The target is the probable cytoplasmic dynein light chain 2 of Caenorhabditis elegans.

Target sequence: MSEEKIEVKETDMEDPQRDMVISVVREAQRLYNIDKDVAAFVKEELDKKFGATWHVICGKCFGSRVSYEMGHFILLKCNKVNVMIYKCGY

Starting binder sequence: SPPRRLYEATVQISPDGSIVIRLRYYDRDGRLRERVRLLVEEGDEFIVYVYDDDGNLIRIRRRRVVDPD

This is the structural model for those sequences.
């Protein structure tokens, strides 16, 4: 429970924002067991901290096609779950 | 009106943990450019292969997972 491993698979975020996003994901994983609840928590927190609009996908494996604002994409792995996070305000 | 300049990402995460990320963006001349990243697990490292628009390998990076047990 207290040891959560988070790997950054890919990101174009600057370090301060990246670190804050990782902290939000860590808190979400501590609070919730279900992928959709983790995604909802992360999205809501990032909208509050950085402004709308953030999108979050959680899953073990998936395919996706998205548009995102430069500098606002990150793909994380937490335990066995991948968390894809990006911002697109349109 | 023309869209805002945004990146597009196609992400495939396979059951074996391999990841293919295809990034597409418009450069300052309005031309569509593409970059492909392939992340492959090798022991306790990830090897990141980066390909250009023509499929040429232009960069290889090693990324270590530093997570003390």
């Amino acid at each position: 429970m207290s040891e959560e491993k988070i790997e950054v698979k890919e990101t174009d975020m600057e370090d301060p924002q990246r670190d804050m996003v990782i902290s939000v994901v860590r808190e979400a994983q501590r609070l919730y067991n279900i992928d959709k609840d983790v995604a909802a928590f992360v999205k809501e927190e990032l909208d509050k901290k950085f402004g709308a609009t953030w999108h979050v996908i959680c899953g073990k494996c998936f395919g996706s096609r998205v548009s995102y604002e430069m500098g606002h994409f990150i793909l994380l792995k937490c335990n066995k779950v991948n968390v894809m996070i990006y911002k697109c305000g349109y | 009106s023309p869209p805002r300049r945004l990146y597009e990402a196609t992400v495939q995460i396979s059951p074996d943990g391999s990841i293919v990320i295809r990034l597409r963006y418009y450069d300052r001349d309005g031309r569509l450019r593409e970059r492909v990243r392939l992340l492959v697990e090798e022991g306790d490292e990830f090897i990141v292969y980066v390909y250009d628009d023509d499929g040429n390998l232009i960069r290889i990076r090693r990324r270590r997972v530093v997570d003390p047990d």

All structures and outcomes described here are computed predictions, and none has been tested by experiment.

The first design carries Pro15Phe, in the loop after the binder's first strand, and predicted binding is unchanged from the start. Proline and phenylalanine both rest against target Cys61, so the larger ring finds no additional partner. The starting sequence remains the best design so far.

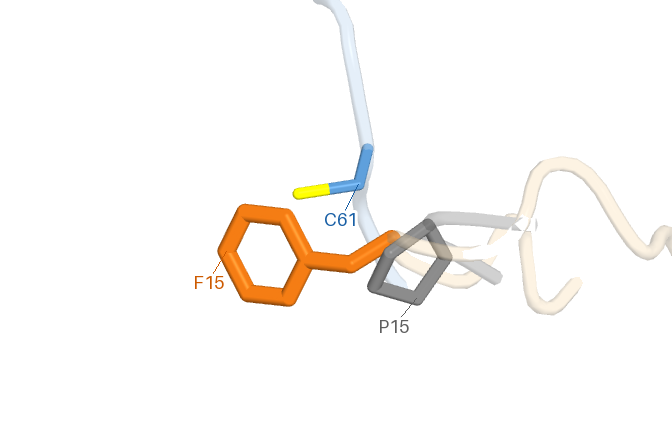
Pro15Phe beside target Cys61, with the old side chain in gray, the new one in orange and the target in blue. Each close-up shows one of several predicted models, with close polar atoms joined by dashes; the discussion ignores those that don't recur across predictions.

Asp69Gln, at the binder's C-terminus, ranks about the same as the start. Neither side chain keeps a steady contact with the target, which probably explains why removing the negative charge matters so little. The mutation is not kept.

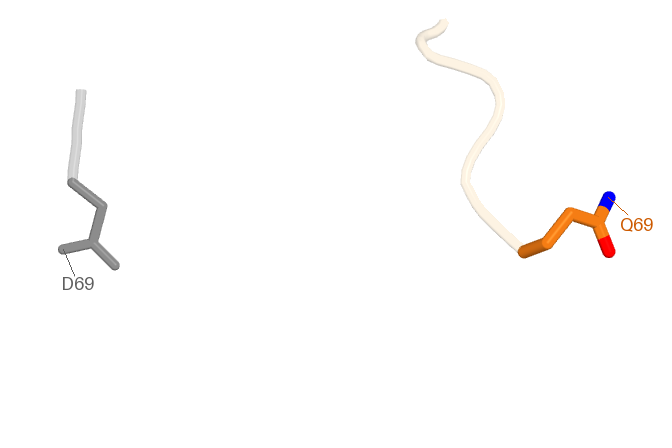
Asp69Gln, with the old binder laid onto the new pose and no target residue near enough to draw.

Glu8Gln and Thr10Pro in the first strand, with Arg63Ala in the fifth, are predicted to destabilize the complex greatly. Beforehand, binder Glu8 forms a salt bridge with target Arg65, binder Thr10 hydrogen-bonds to the same arginine, and binder Arg63 to the backbone of target Val8. Afterwards the binder cannot be placed reliably. Proline is a plausible cause, since it lacks an amide hydrogen and could distort a strand that pairs with the target, but the mutations are not tested separately.

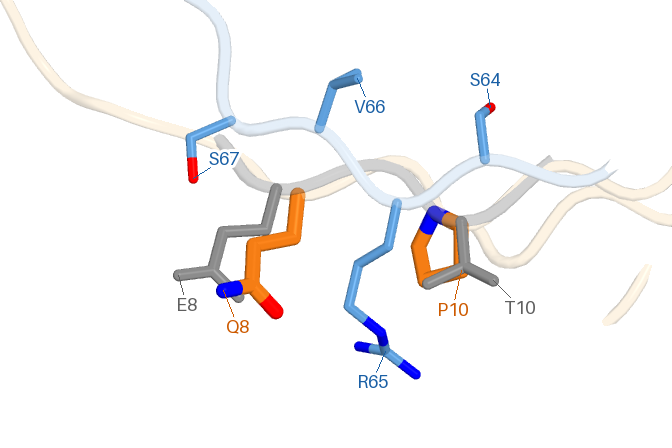
Glu8Gln and Thr10Pro with target Ser64, Arg65, Val66 and Ser67.

With Phe46Ile, in the fourth strand, computed binding holds level. Isoleucine lies against target Lys9 just as phenylalanine does, suggesting that the hydrocarbon stem of this lysine does not need an aromatic partner. The binder keeps Phe46.

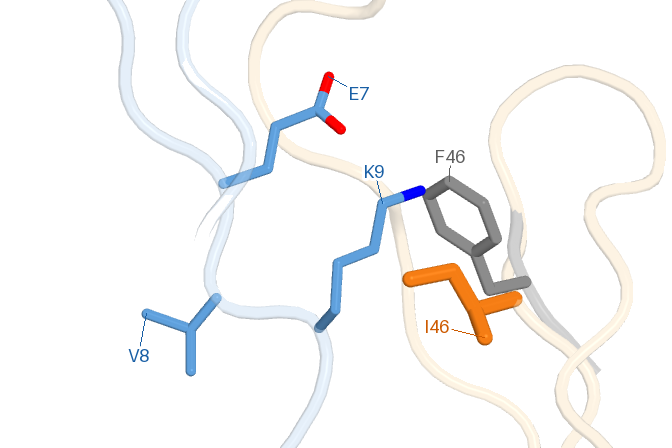
Phe46Ile with target Glu7, Val8 and Lys9.

Ala9Phe, in the first strand, is expected to reduce affinity. The alanine pairs its backbone with target Val66 and touches target Tyr68. Phenylalanine preserves both interactions and also presses against target Val66, Phe73 and Met84. The richer contacts do not account for the decline, although the ring may be too bulky to sit comfortably beside the paired strands. Alanine stays.

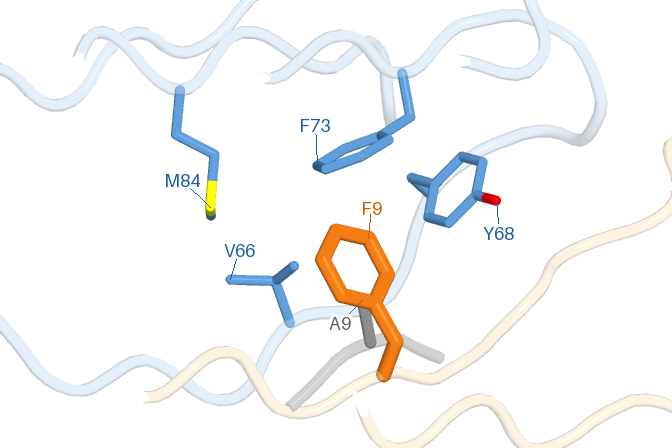
Ala9Phe among target Val66, Tyr68, Phe73 and Met84.

Ile13Val, at the end of the first strand, ranks slightly better than the start. Valine retains the backbone hydrogen bonding to target Phe62 and the contacts with target Cys61, Phe62 and Asn82, but no longer reaches target Leu75. Binder Gln12 gains a hydrogen bond to the backbone of target Phe62, and binder Glu41 a salt bridge with target Lys9. The shorter, still β-branched side chain may let the strand settle more easily. This becomes the best design so far.

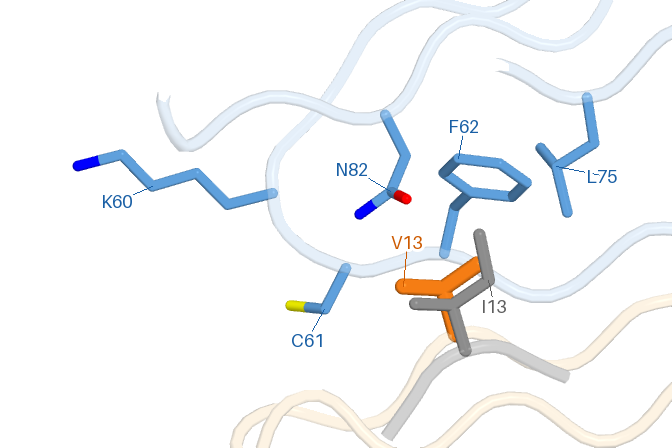
Ile13Val with target Lys60, Cys61, Phe62, Leu75 and Asn82.

On this new background, Arg4Met in the N-terminal loop leaves predicted binding unchanged. The arginine forms a salt bridge with target Glu69 but also sits near the positive charge of target Lys87. Methionine still touches the glutamate while giving up both attraction and repulsion, which may roughly cancel. It is not carried forward.

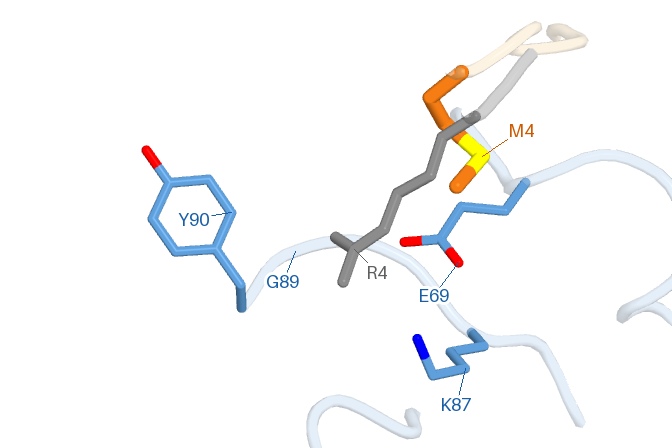
Arg4Met with target Glu69, Lys87, Gly89 and Tyr90.

A design combining Arg4Ser, Tyr7Glu and Leu38Tyr ranks alongside the best design so far, without replacing it. Serine lets go of target Glu69, and binder position 38, in the third strand, has no lasting contact either way. In the first strand, binder Glu7 preserves the backbone pairing with target Tyr68 and the contacts with that residue and target Met70. It adds a hydrogen bond to the tyrosine, perhaps offsetting its approach to the negative target Asp12.

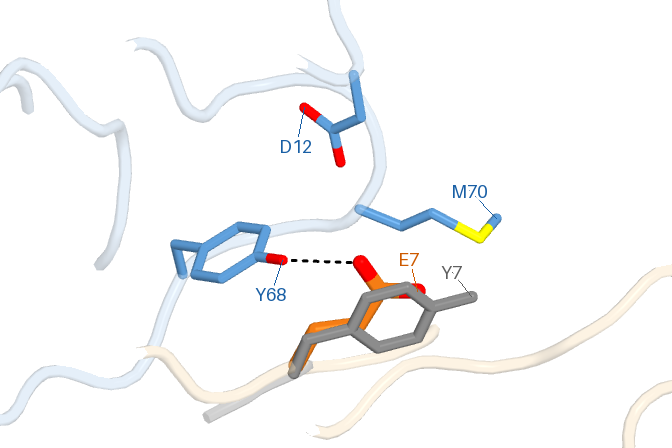
Tyr7Glu with target Asp12, Tyr68 and Met70.

Computed binding goes down with Ile21His, in the second strand. Both side chains lie against target Glu10, so the local contacts do not explain the loss. One possibility is that a flat, polar imidazole fills this space less well than a branched hydrocarbon and costs more to remove from water. Isoleucine is retained.

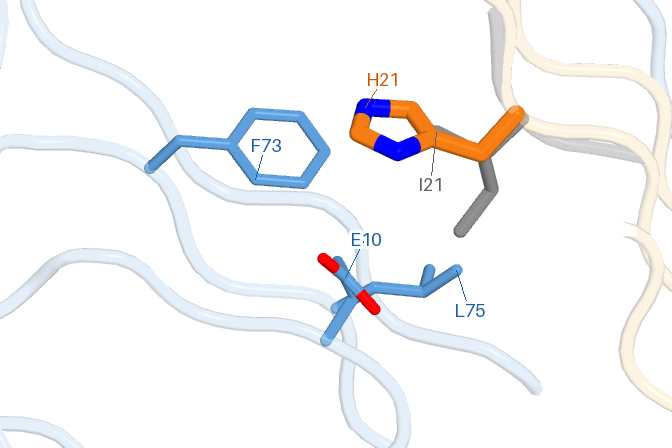
Ile21His with target Glu10, Phe73 and Leu75.

Arg4Phe, Thr10Trp and Arg64Tyr together rank worse than the best design so far. Phenylalanine loses the salt bridge to target Glu69 and only grazes that residue. Tryptophan leans on target Arg65, which the threonine hardly reaches in this background, and the tyrosine in the fifth strand brushes target Val8. The added aromatic surface apparently offers too little in return, though no single mutation can be blamed.

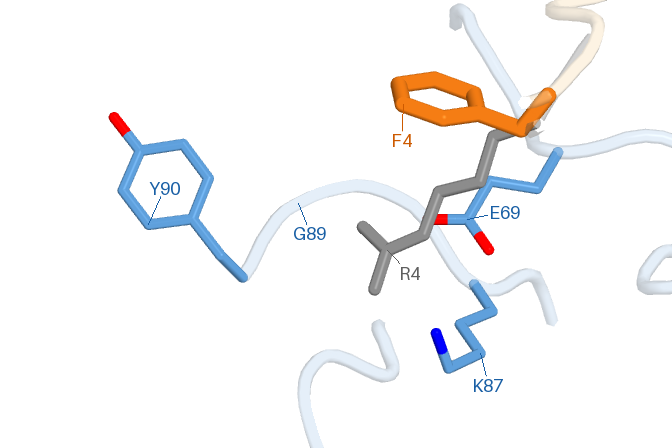
Arg4Phe with target Glu69, Lys87, Gly89 and Tyr90.

With Thr10Ser, Arg24Trp and Val66Lys, predicted binding is reduced. Serine, like threonine, only skims target Ser64 and Arg65. Tryptophan in the second strand replaces a repulsion from that arginine with direct contact, while lysine in the C-terminal loop loses a faint contact with target Glu7. Elsewhere, binder Ile19 parts from target Leu75, binder Leu39 from target Lys9, and binder Arg37 loses its salt bridge to target Glu10. These losses may outweigh the relieved repulsion, and the set is dropped.

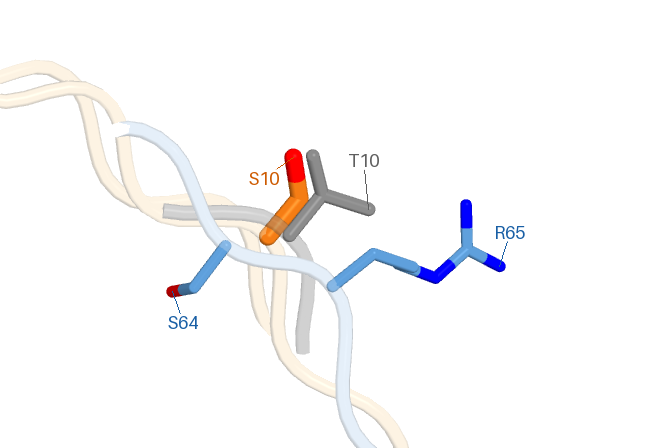
Thr10Ser with target Ser64 and Arg65.

The combination of Ala9Tyr, Arg37Ile and Phe46Tyr ranks far worse. In the best design so far, these binder positions meet target Val66 and Tyr68, target Glu10 and target Lys9, respectively. The variant has no dependable predicted arrangement, so its new contacts cannot be read. Crowding at binder position 9 would agree with the Ala9Phe result, but the other mutations may contribute.

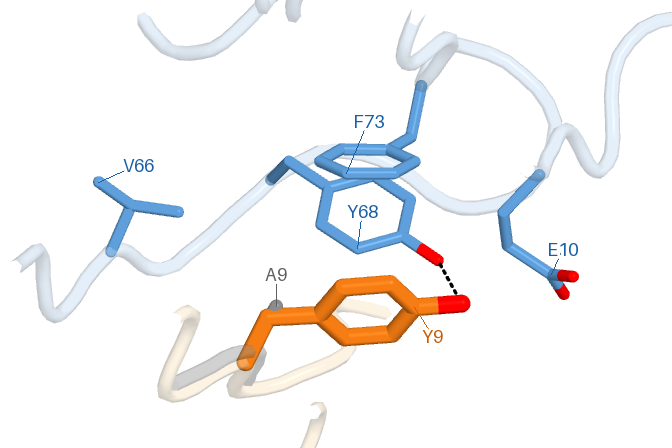
Ala9Tyr with target Glu10, Val66, Tyr68 and Phe73.

Leu39Ile, in the third strand, is expected to enhance affinity slightly. Leucine rests against target Lys9 whereas isoleucine scarcely reaches it, and nothing is gained elsewhere, so the contacts offer no explanation. The preference of β-branched residues for strands may help steady the binder's own sheet. The mutation joins Ile13Val in the best design so far.

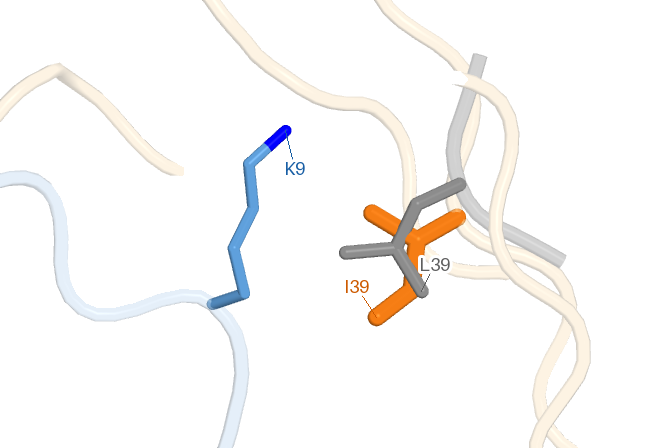
Leu39Ile beside target Lys9.

Glu8Ala, in the first strand, lowers computed binding slightly. The salt bridge with target Arg65 disappears, leaving only glancing contacts with target Arg65, Val66 and Tyr68. Binder Arg63 also loses its polar links to target Lys9 and Glu10. The small penalty suggests that the glutamate helps without being essential, and it stays.

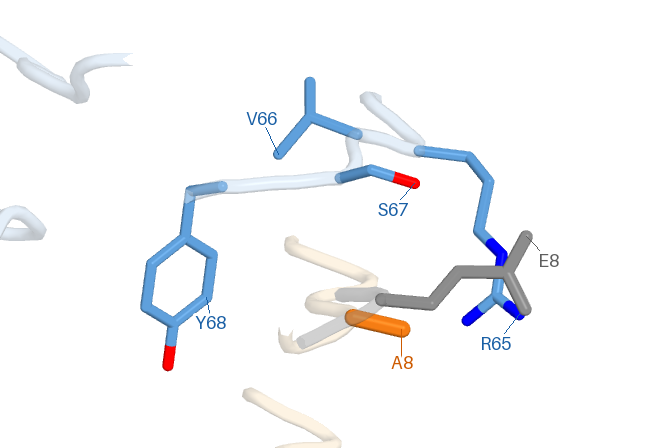
Glu8Ala with target Arg65, Val66, Ser67 and Tyr68.

When Ala9Ser, Val11Pro and Val65Ile are made together, predicted binding is sharply reduced. Binder Val11 normally pairs with the backbone of target Ser64 and sets its side chain against target Phe73 and Met84. Binder Ala9 pairs with target Val66, and binder Val65, in the C-terminal loop, touches target Lys5 and Glu7. No trustworthy placement emerges for the variant. Proline cannot donate a backbone hydrogen bond, making it the likeliest cause, although its effect is not isolated.

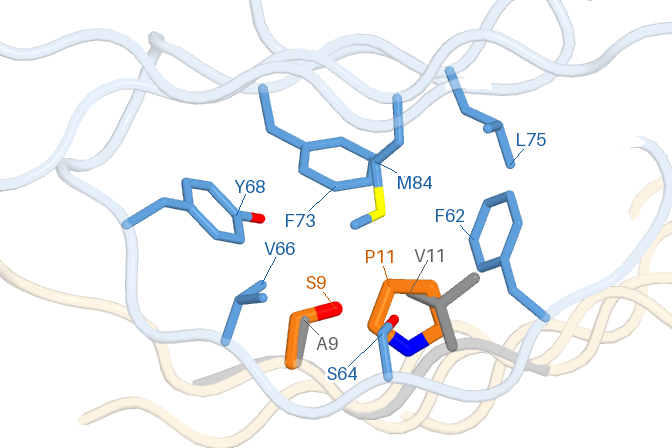
Val11Pro and Ala9Ser with target Phe62, Ser64, Val66, Tyr68, Phe73, Leu75 and Met84.

Thr10Leu makes no appreciable difference to the ranking and is not kept. Leucine turns a marginal contact with target Arg65 into a fuller one, so this first-strand position can evidently hold a medium-sized nonpolar group. Binder Arg63 again loses its links to target Lys9 and Glu10, this time at no net cost.

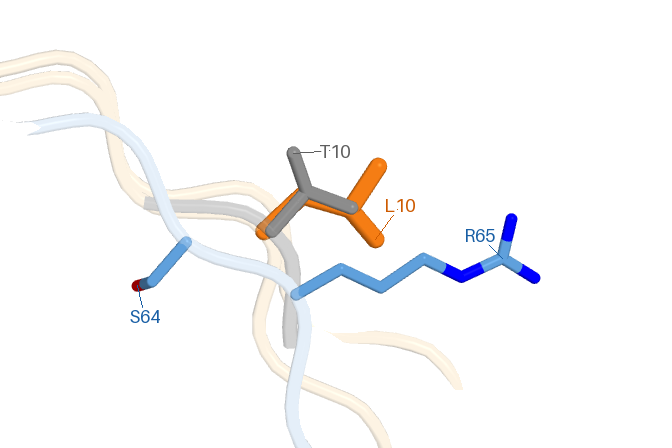
Thr10Leu with target Ser64 and Arg65.

Ile21Ala is predicted to destabilize the complex. Alanine is too short to maintain the contact with target Glu10, and a new contact between binder Leu23 and that residue does not make up the difference. Taken with Ile21His, this suggests that the second strand needs both bulk and nonpolar character here. Isoleucine again stays.

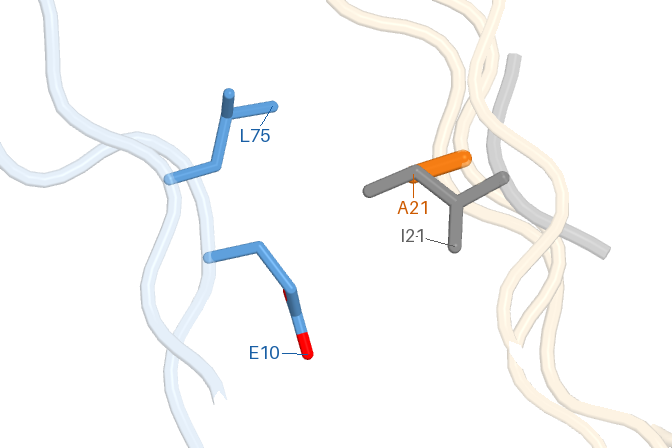
Ile21Ala with target Glu10 and Leu75.

With Arg37Ile, Val50Thr and Val65Ile, predicted binding is improved. Binder Ile37, in the third strand, still lies against target Glu10, though without the salt bridge. Binder position 50, in the fourth strand, makes no steady contact before or after, and binder Ile65 keeps target Glu7 but not Lys5. Binder Arg63 also loses its hydrogen bond to target Lys9. These contacts do not explain the gain, which might arise within the binder's fold. All three mutations enter the best design so far.

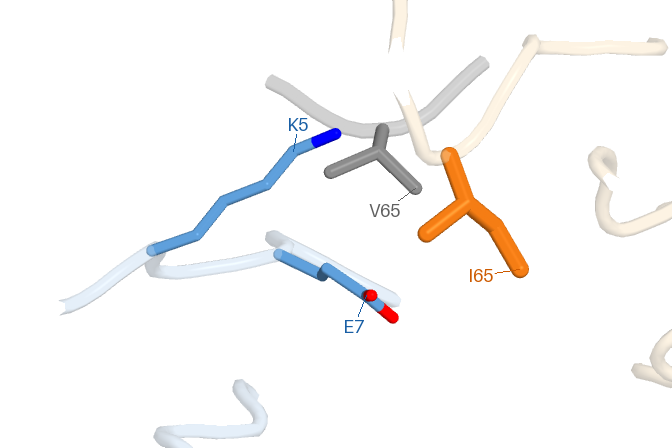
Val65Ile with target Lys5 and Glu7.

Adding Leu6Ile, Tyr7Asp and Phe46Met leaves expected affinity about where it is. In the first strand, binder Ile6 extends its contacts from target Glu69 to Ser67 and Tyr68. Binder Asp7 keeps the backbone pairing with target Tyr68 and still touches target Met70, but brings a like charge near target Asp12. Methionine takes over the contact with target Lys9. Any gains and penalties seem to balance, and the set is not adopted.

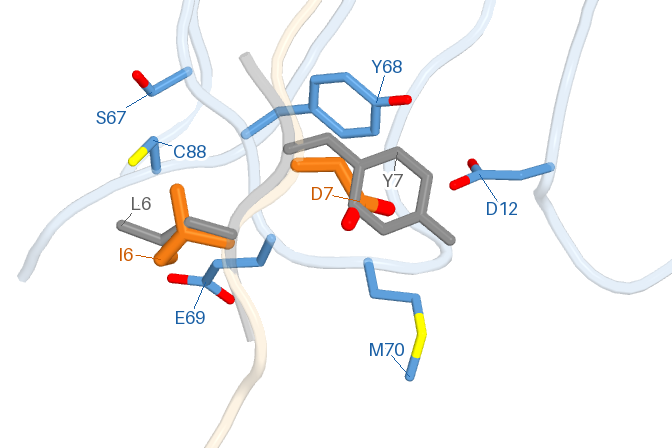
Tyr7Asp and Leu6Ile with target Asp12, Ser67, Tyr68, Glu69, Met70 and Cys88.

The best design overall carries Ile13Val, Arg37Ile, Leu39Ile, Val50Thr and Val65Ile. It ranks far better than the start, and its interface is predicted with moderate confidence.

Final binder sequence: SPPRRLYEATVQVSPDGSIVIRLRYYDRDGRLRERVILIVEEGDEFIVYTYDDDGNLIRIRRRRIVDPD

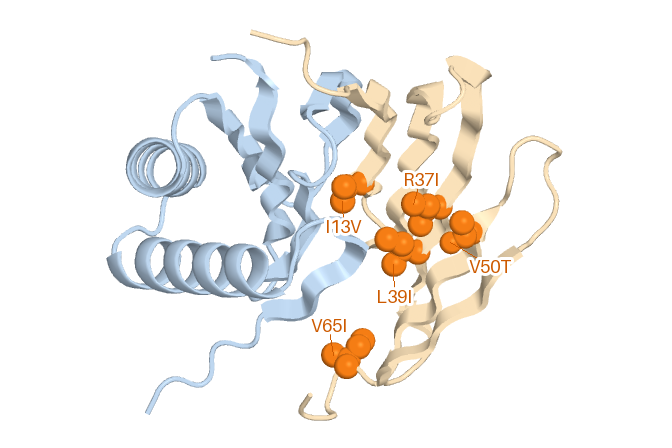
The whole final complex, with the target in pale blue, the binder in pale orange and the side chains that differ from the start as orange spheres.

The predictions favor a binder whose first strand extends the target's sheet, with binder positions 7, 9, 11 and 13 pairing with the backbones of target Tyr68, Val66, Ser64 and Phe62. Compact side chains suit much of this strand: alanine at 9, valine at 11 against target Phe73 and Met84, and valine slightly ahead of isoleucine at 13. Glutamate is mildly preferred to alanine at binder position 8, within reach of target Arg65 and Ser67.

Beside this strand, the predictions favor nonpolar side chains against target Lys9 and Glu10, despite the charges on those residues. The case is clearest for binder Ile21, slight for Ile39, and supported only as part of a group for Ile37. Binder Glu41 adds salt bridges to target Lys9 and Lys77, though their value is untested. Binder positions 4, 6, 7, 15, 46 and 69 each accept at least one substitution with little net effect.

The changes to avoid are a large aromatic ring at binder position 9, a small or polar residue at 21 and, judging from combined mutations, proline within the pairing strand. Additional contacts alone are a poor guide to predicted binding on this target.